The target is a response regulator from Aliikangiella, possibly a single domain of it.

Target sequence: MHLLVADDNEINLRVACAYLKALGIPAESIHTASNGREATELCDQQDFDLIFMDIQMPEVDGIEATRQILKNKEIKPAIVALTANTSEEAEREYRKAGMQMVLHKPVNKSAFMSALKLAQTT

Starting binder sequence: QSIEEILEDISDEFEIILEVAEEDGEDEEDYETQFKDIAERAAKYGGKAEVMRMLSKLEKNNPELAKIFAKEVAKVLNQ

Modelled complex:
Amino acid sequence: MHLLVADDNEINLRVACAYLKALGIPAESIHTASNGREATELCDQQDFDLIFMDIQMPEVDGIEATRQILKNKEIKPAIVALTANTSEEAEREYRKAGMQMVLHKPVNKSAFMSALKLAQTT
Amino acid sequence: QSIEEILEDISDEFEIILEVAEEDGEDEEDYETQFKDIAERAAKYGGKAEVMRMLSKLEKNNPELAKIFAKEVAKVLNQ
Repeated sequence: MHLLVADDNEINLRVACAYLKALGIPAESIHTASNGREATELCDQQDFDLIFMDIQMPEVDGIEATRQILKNKEIKPAIVALTANTSEEAEREYRKAGMQMVLHKPVNKSAFMSALKLAQTT
Repeated sequence: QSIEEILEDISDEFEIILEVAEEDGEDEEDYETQFKDIAERAAKYGGKAEVMRMLSKLEKNNPELAKIFAKEVAKVLNQ
């Protein structure tokens, strides 16, 4: 299983990687991006099974990155939103862009586990 | 998921956060959000006793991180 974590906060990337490793994901299977453009570029280079996508990133935000990735990929990754925004309107927008799950920050171990289970069933 | 399983997950998460913070130099990083979440959930499921046990253990192992965690523990317990 190949994973991408996209977040412009380095602490969030480090913590996410640590949780994913603790949940049994090999370090070499975990890729990181610090913005939406970098995430899109990585997806152009390889296929990911699951992407954790922060919504609020500079340049290319998580919604725009999601639309680009899903438009361009024949084999589509599962994309999971990471957000502090709890509004129903925002969640509808994320799902309309093609995100399959919404995780609220701060994202804990059980939230990452739920997303991994989702990827295994799709 | 039993309360015991929830508390075990919180304890595992706490250890993971501590390892990351120690690697990065805890004074330079904003781990307060993660510590607040840990303290809130630990207090919710294990009460004051569980949160104080976690703080006491951290004070023995890493006093500088314990100062940061203690601030969040105080906020949670003074609600």

All structures and outcomes here are computed predictions, not measurements.

## Positions 17 and 34

Leucine in place of Ile17, with histidine in place of Gln34, is predicted to benefit binding. Both old side chains only graze the target. Leu17 and His34 now rest against the target's Val15, and His34 hydrogen-bonds to its Asn12. This closer fit plausibly outweighs the lost salt bridge from binder Asp12 to target Lys109. The variant becomes the template for further edits.

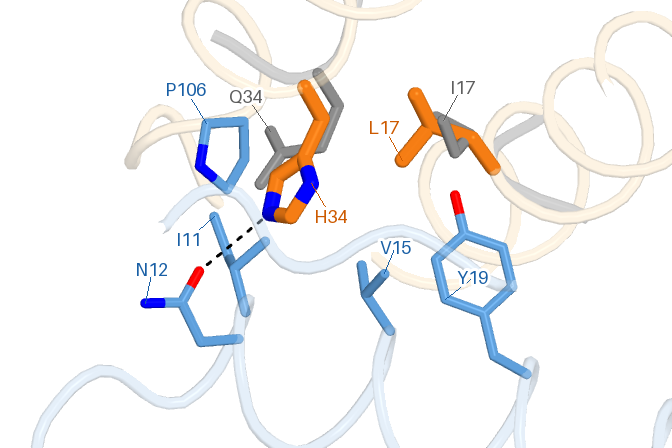
Leucine replaces Ile17 and histidine replaces Gln34 near target Asn12, Val15 and Tyr19, with old side chains gray, new ones orange and target residues blue. In every panel, a dashed line is a polar contact in that particular model; the text follows the consensus of the predictions, so the two can differ.

## Positions 13 and 35

Aspartate in place of Glu13 and leucine in place of Phe35 render the modelled binder much less sticky. The shorter Asp13 gains a hydrogen bond to target Tyr19 but loses the target's Asn108 and Ser110. Position 35 has no steady target contact, so any harm there is probably indirect. The template stays.

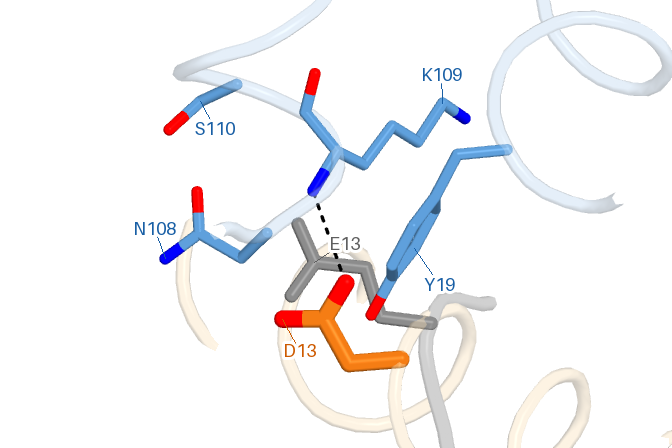
Aspartate replaces Glu13 near target Tyr19, Asn108, Lys109 and Ser110.

## Positions 24 and 29

With glutamate in place of Asp24 and proline in place of Glu29, the predicted interface becomes far weaker. Glu24 keeps the salt bridge to target Arg14 but approaches the like charge of target Glu10. Pro29 loses contact with target Ile11 and may disturb the binder's second helix. Neither edit is kept.

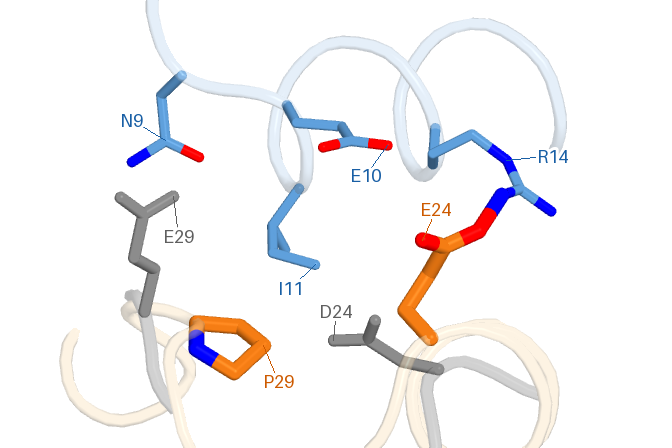
Glutamate replaces Asp24 and proline replaces Glu29 near target Glu10, Ile11 and Arg14.

## Position 29

The variant with leucine in place of Glu29 is expected to lose affinity and is set aside. Both side chains lie against target Ile11, so the contacts do not explain the loss.

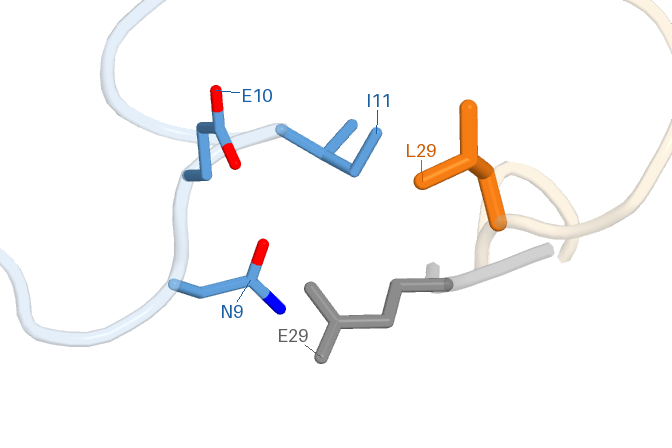
Leucine replaces Glu29 near target Asn9, Glu10 and Ile11.

## Positions 16 and 37

Valine in place of Ile16, with tyrosine in place of Asp37, is very detrimental to predicted binding. Tyr37 keeps target Pro106 and adds a hydrogen bond to target Asn108. Val16 still meets the target's Ala18 and Tyr19, though perhaps less snugly. Despite the added contact, the template stands.

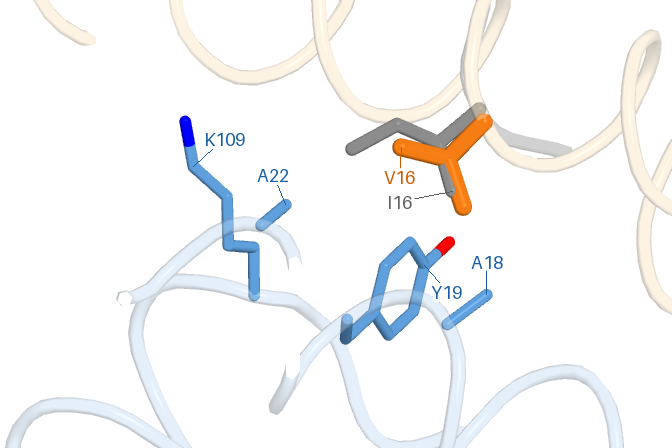
Valine replaces Ile16 near target Ala18 and Tyr19.

## Positions 12, 16, 37 and 41

Serine in place of Asp12, methionine in place of Ile16, glycine in place of Asp37 and histidine in place of Arg41 make the modelled binder far less sticky. It has no reliable placement and is dropped. The edits alter side chains facing the target's Lys109, Tyr19, Pro106 and Asn108, and none can be singled out.

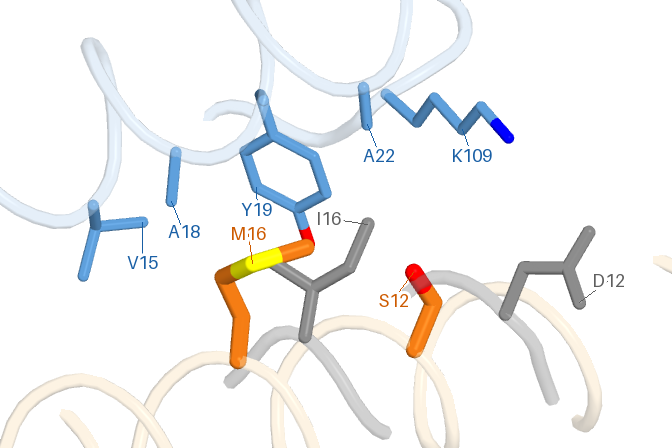
Methionine replaces Ile16 and serine replaces Asp12 near target Ala18, Tyr19 and Lys109.

## Positions 13, 16, 27 and 41

With leucine in place of Glu13, threonine in place of Ile16, tyrosine in place of Asp27 and alanine in place of Arg41, the computed interface weakens greatly. Docking is again uncertain, and the template stays. Leucine cannot reproduce Glu13's hydrogen bonds to the target backbone, and the smaller Thr16 and Ala41 offer less surface to pack with.

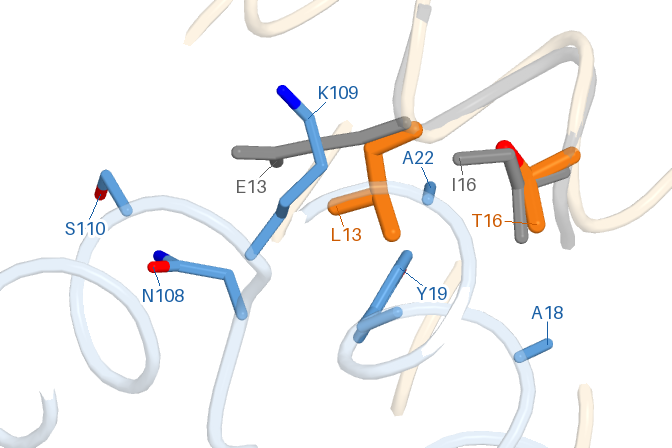
Leucine replaces Glu13 and threonine replaces Ile16 near target Tyr19 and Lys109, with the variant laid onto the template's pose.

## Positions 17 and 29

The variant with methionine in place of Leu17 and leucine in place of Glu29 is predicted to lose much affinity and is discarded. Met17 still meets target Val15, but Leu29 leaves target Ile11 and binder Arg41 leaves target Asn108. The loss exceeds that from Leu29 alone, suggesting that methionine adds a cost.

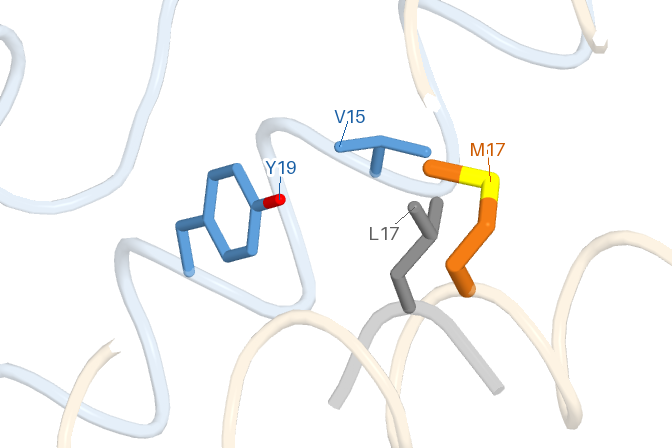
Methionine replaces Leu17 near target Val15 and Tyr19.

## Position 29

Glutamine in place of Glu29 is neutral for predicted binding and is not adopted. Gln29 only brushes target Ile11, so neither close packing nor negative charge seems necessary here.

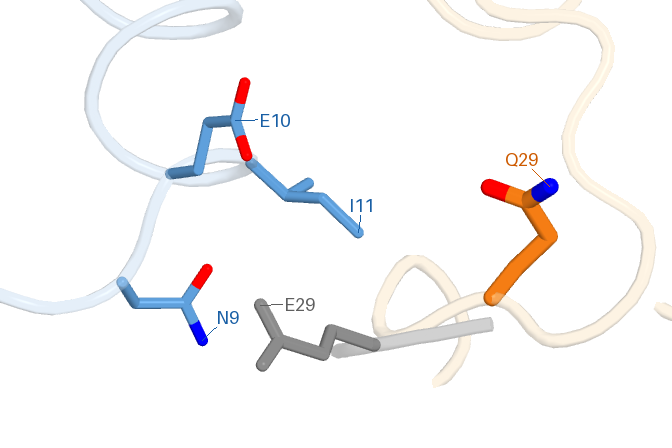
Glutamine replaces Glu29 near target Asn9, Glu10 and Ile11.

## Position 28

Asparagine in place of Glu28 leaves the modelled binder about as sticky as before. This loop position goes from no steady contact to a glancing one with target Ile11, apparently too little to matter. The template is unchanged.

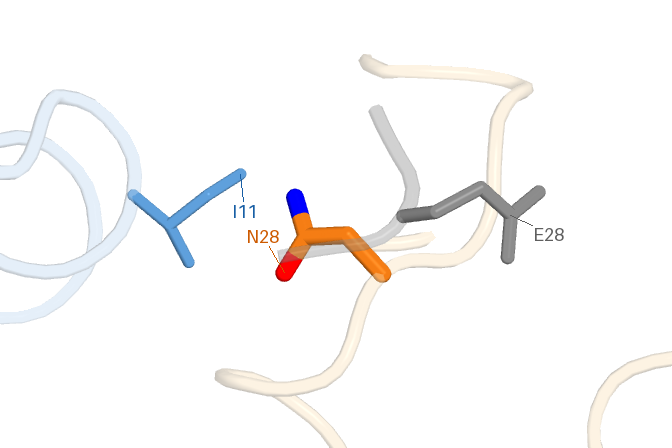
Asparagine replaces Glu28 near target Ile11.

## Position 41

With threonine in place of Arg41, the predicted interface becomes far weaker, and the edit is dropped. Arginine's long side chain lies against target Asn108, whereas the variant finds no dependable pose. Threonine may lack the reach, and it also suits helices less well. Losing Arg41 could likewise account for the earlier uncertain poses.

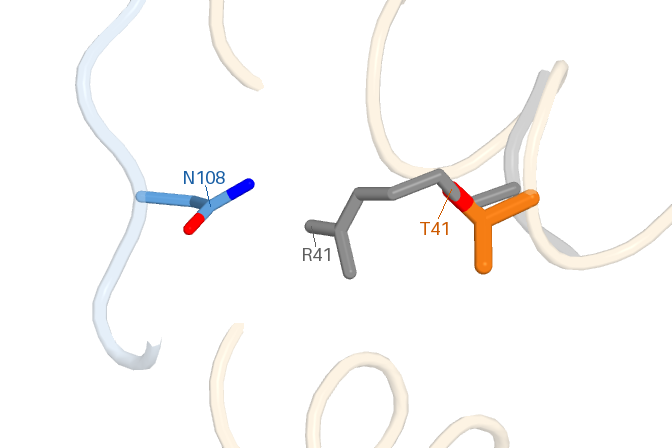
Threonine replaces Arg41 near target Asn108, with the variant laid onto the template's pose.

## Positions 13, 17, 24 and 28

The variant with aspartate in place of Glu13, valine in place of Leu17, methionine in place of Asp24 and glutamine in place of Glu28 is expected to gain affinity. It becomes the template. Met24 trades the salt bridge with target Arg14 for packing across the target's Glu10, Ile11 and Arg14, and Gln28 also reaches that isoleucine. Asp13 retains only target Tyr19, and Val17 leaves target Val15, which binder Val20 now covers. Binder Asp12 regains its salt bridge.

Broader packing may explain the gain, though no edit is isolated. Since Asp13 is tolerated here, suspicion for the earlier loss shifts toward Leu35.

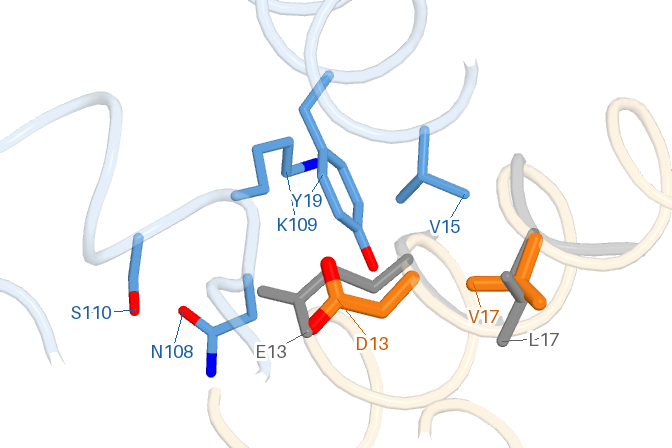
Aspartate replaces Glu13 and valine replaces Leu17 near target Val15, Tyr19 and Lys109.

## Positions 28, 33, 34 and 41

Tyrosine in place of Gln28, methionine in place of Thr33, isoleucine in place of His34 and tyrosine in place of Arg41 are together very detrimental to computed binding. Neither tyrosine holds a target contact, Met33 loosens from target Pro106, and Ile34 cannot hydrogen-bond to target Asn12. The template stays.

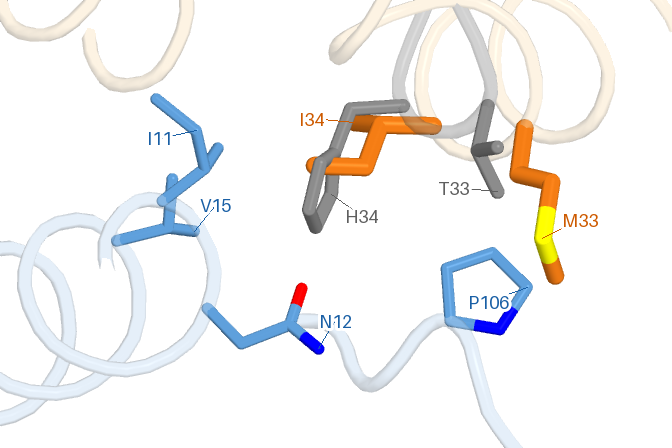
Isoleucine replaces His34 and methionine replaces Thr33 near target Asn12, Val15 and Pro106.

## Positions 13 and 20

Threonine in place of Asp13 and isoleucine in place of Val20 render the binder much less sticky in the prediction, and neither is kept. Position 13 still meets target Tyr19, and position 20 the target's Arg14 and Val15. The unchanged contacts leave the loss unexplained.

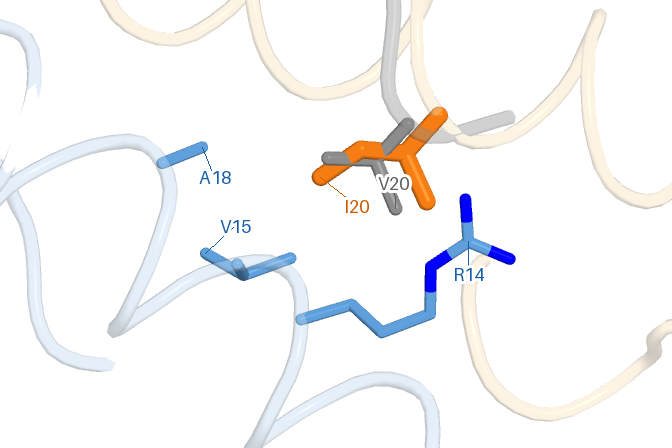
Isoleucine replaces Val20 near target Arg14, Val15 and Ala18.

## Positions 16, 28, 30 and 34

With phenylalanine in place of Ile16, alanine in place of Gln28, leucine in place of Asp30 and arginine in place of His34, the modelled interface weakens sharply. The binder shifts, bringing Phe16 onto the target's Ala22 and Leu23 and Arg34 to the backbone of its Val107. Hydrogen bonds to the target's Asn9 and Asn12 vanish, as does binder Val20's packing. The new contacts apparently cannot compensate, and the template stands.

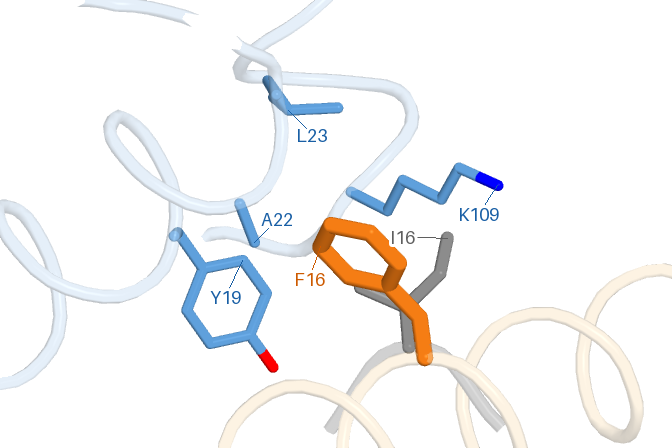
Phenylalanine replaces Ile16 near target Tyr19, Ala22 and Leu23, with the old binder laid onto the new pose.

## Position 31

The variant with phenylalanine in place of Tyr31 is predicted to gain affinity and becomes the template. Either ring lies against target Ile11, and removing the hydroxyl may better suit that nonpolar neighbour. The contacts themselves show no gain: binder Gln28 leaves target Ile11, and binder Asp30 leaves target Asn9.

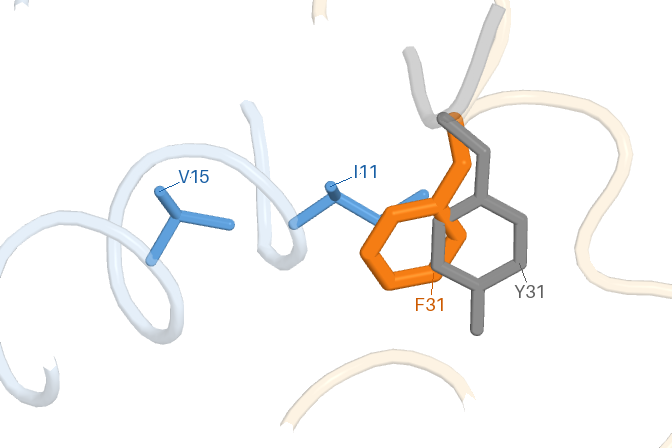
Phenylalanine replaces Tyr31 near target Ile11 and Val15.

## Positions 16, 24, 31 and 41

Threonine in place of Ile16, lysine in place of Met24, isoleucine in place of Phe31 and glutamate in place of Arg41 are very detrimental to predicted binding. Thr16 and Ile31 keep their partners, but Lys24 only skims target Arg14, perhaps repelled by its charge, and Glu41 loses target Asn108. Despite new salt bridges elsewhere, the variant is dropped.

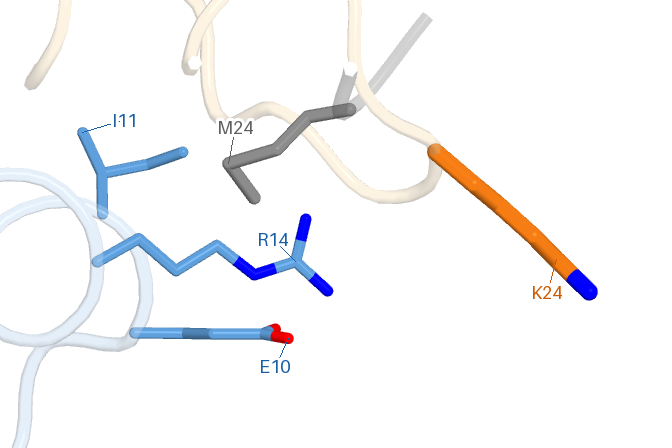
Lysine replaces Met24 near target Glu10, Ile11 and Arg14.

## Position 20

Lysine in place of Val20 makes the modelled binder far less sticky and is not kept. Valine nestles against the target's Arg14 and Val15, while lysine meets its Ala18 instead. A long cationic chain probably fits poorly in a nonpolar site beside an arginine.

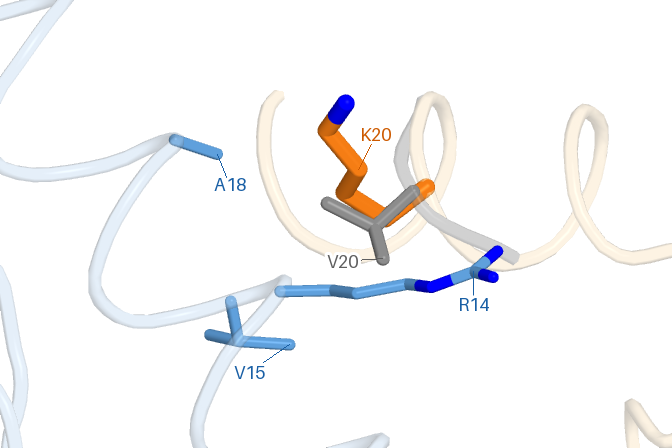
Lysine replaces Val20 near target Arg14, Val15 and Ala18.

## Positions 24 and 32

With glutamate in place of Met24 and alanine in place of Glu32, the predicted interface is about as strong as before, and the template stays. Glu24 packs against the target's Ile11 and Arg14 and forms a salt bridge with the latter, while position 32 makes no steady contact. Glutamate's tolerance here suggests that Pro29, or the close approach to target Glu10, drove the earlier loss.

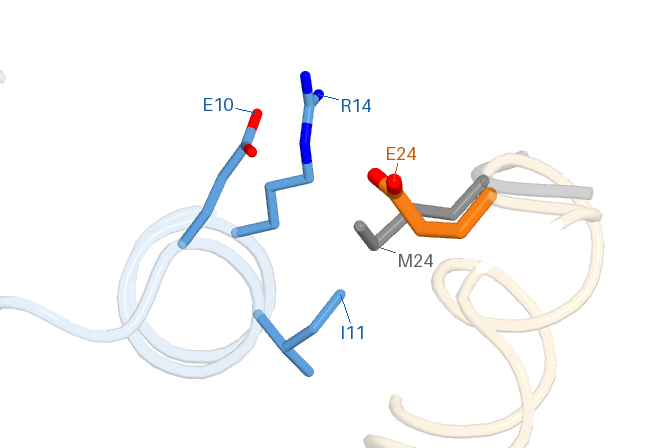
Glutamate replaces Met24 near target Glu10, Ile11 and Arg14.

## What the target wants

The best design carries Asp13, Val17, Met24, Gln28, Phe31 and His34. It has a confidently modelled interface and is predicted to bind far better than the starting binder.

Final sequence: QSIEEILEDISDDFEIVLEVAEEMGEDQEDFETHFKDIAERAAKYGGKAEVMRMLSKLEKNNPELAKIFAKEVAKVLNQ

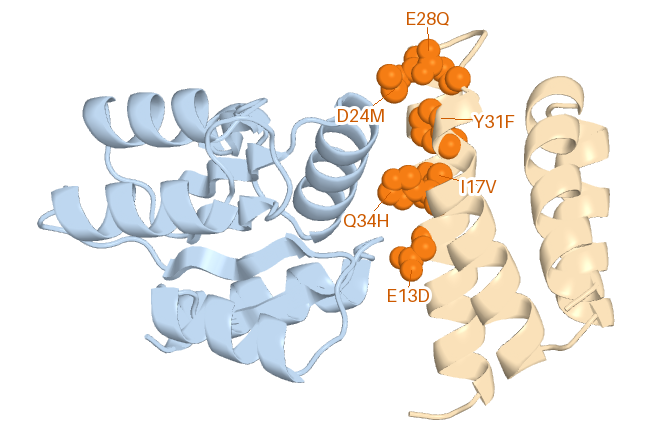
The final complex shows the target in pale blue and the binder in pale orange, with side chains that differ from the start as orange spheres.

The predictions favor nonpolar packing along the target's helix: binder Ile16 against target Ala18 and Tyr19, a compact Val20 against target Arg14 and Val15, and Phe31 against target Ile11. Binder position 24 accepts methionine or glutamate, both long enough to span target Ile11 and Arg14.

Around this patch they favor polar binder residues: Asp12 pairing with target Lys109, Asp13 against target Tyr19, His34 hydrogen-bonding to target Asn12, Thr33 and Asp37 on target Pro106, and Arg41 reaching target Asn108.

The clearest binder edits to avoid are lysine at 20, threonine at 41 and, less severely, leucine at 29. Replacing Ile16, Phe35 or His34, or introducing Pro29 or Lys24, also fares poorly, though only tested in combination. Added salt bridges alone are an unreliable guide, since several variants gain them while losing predicted affinity.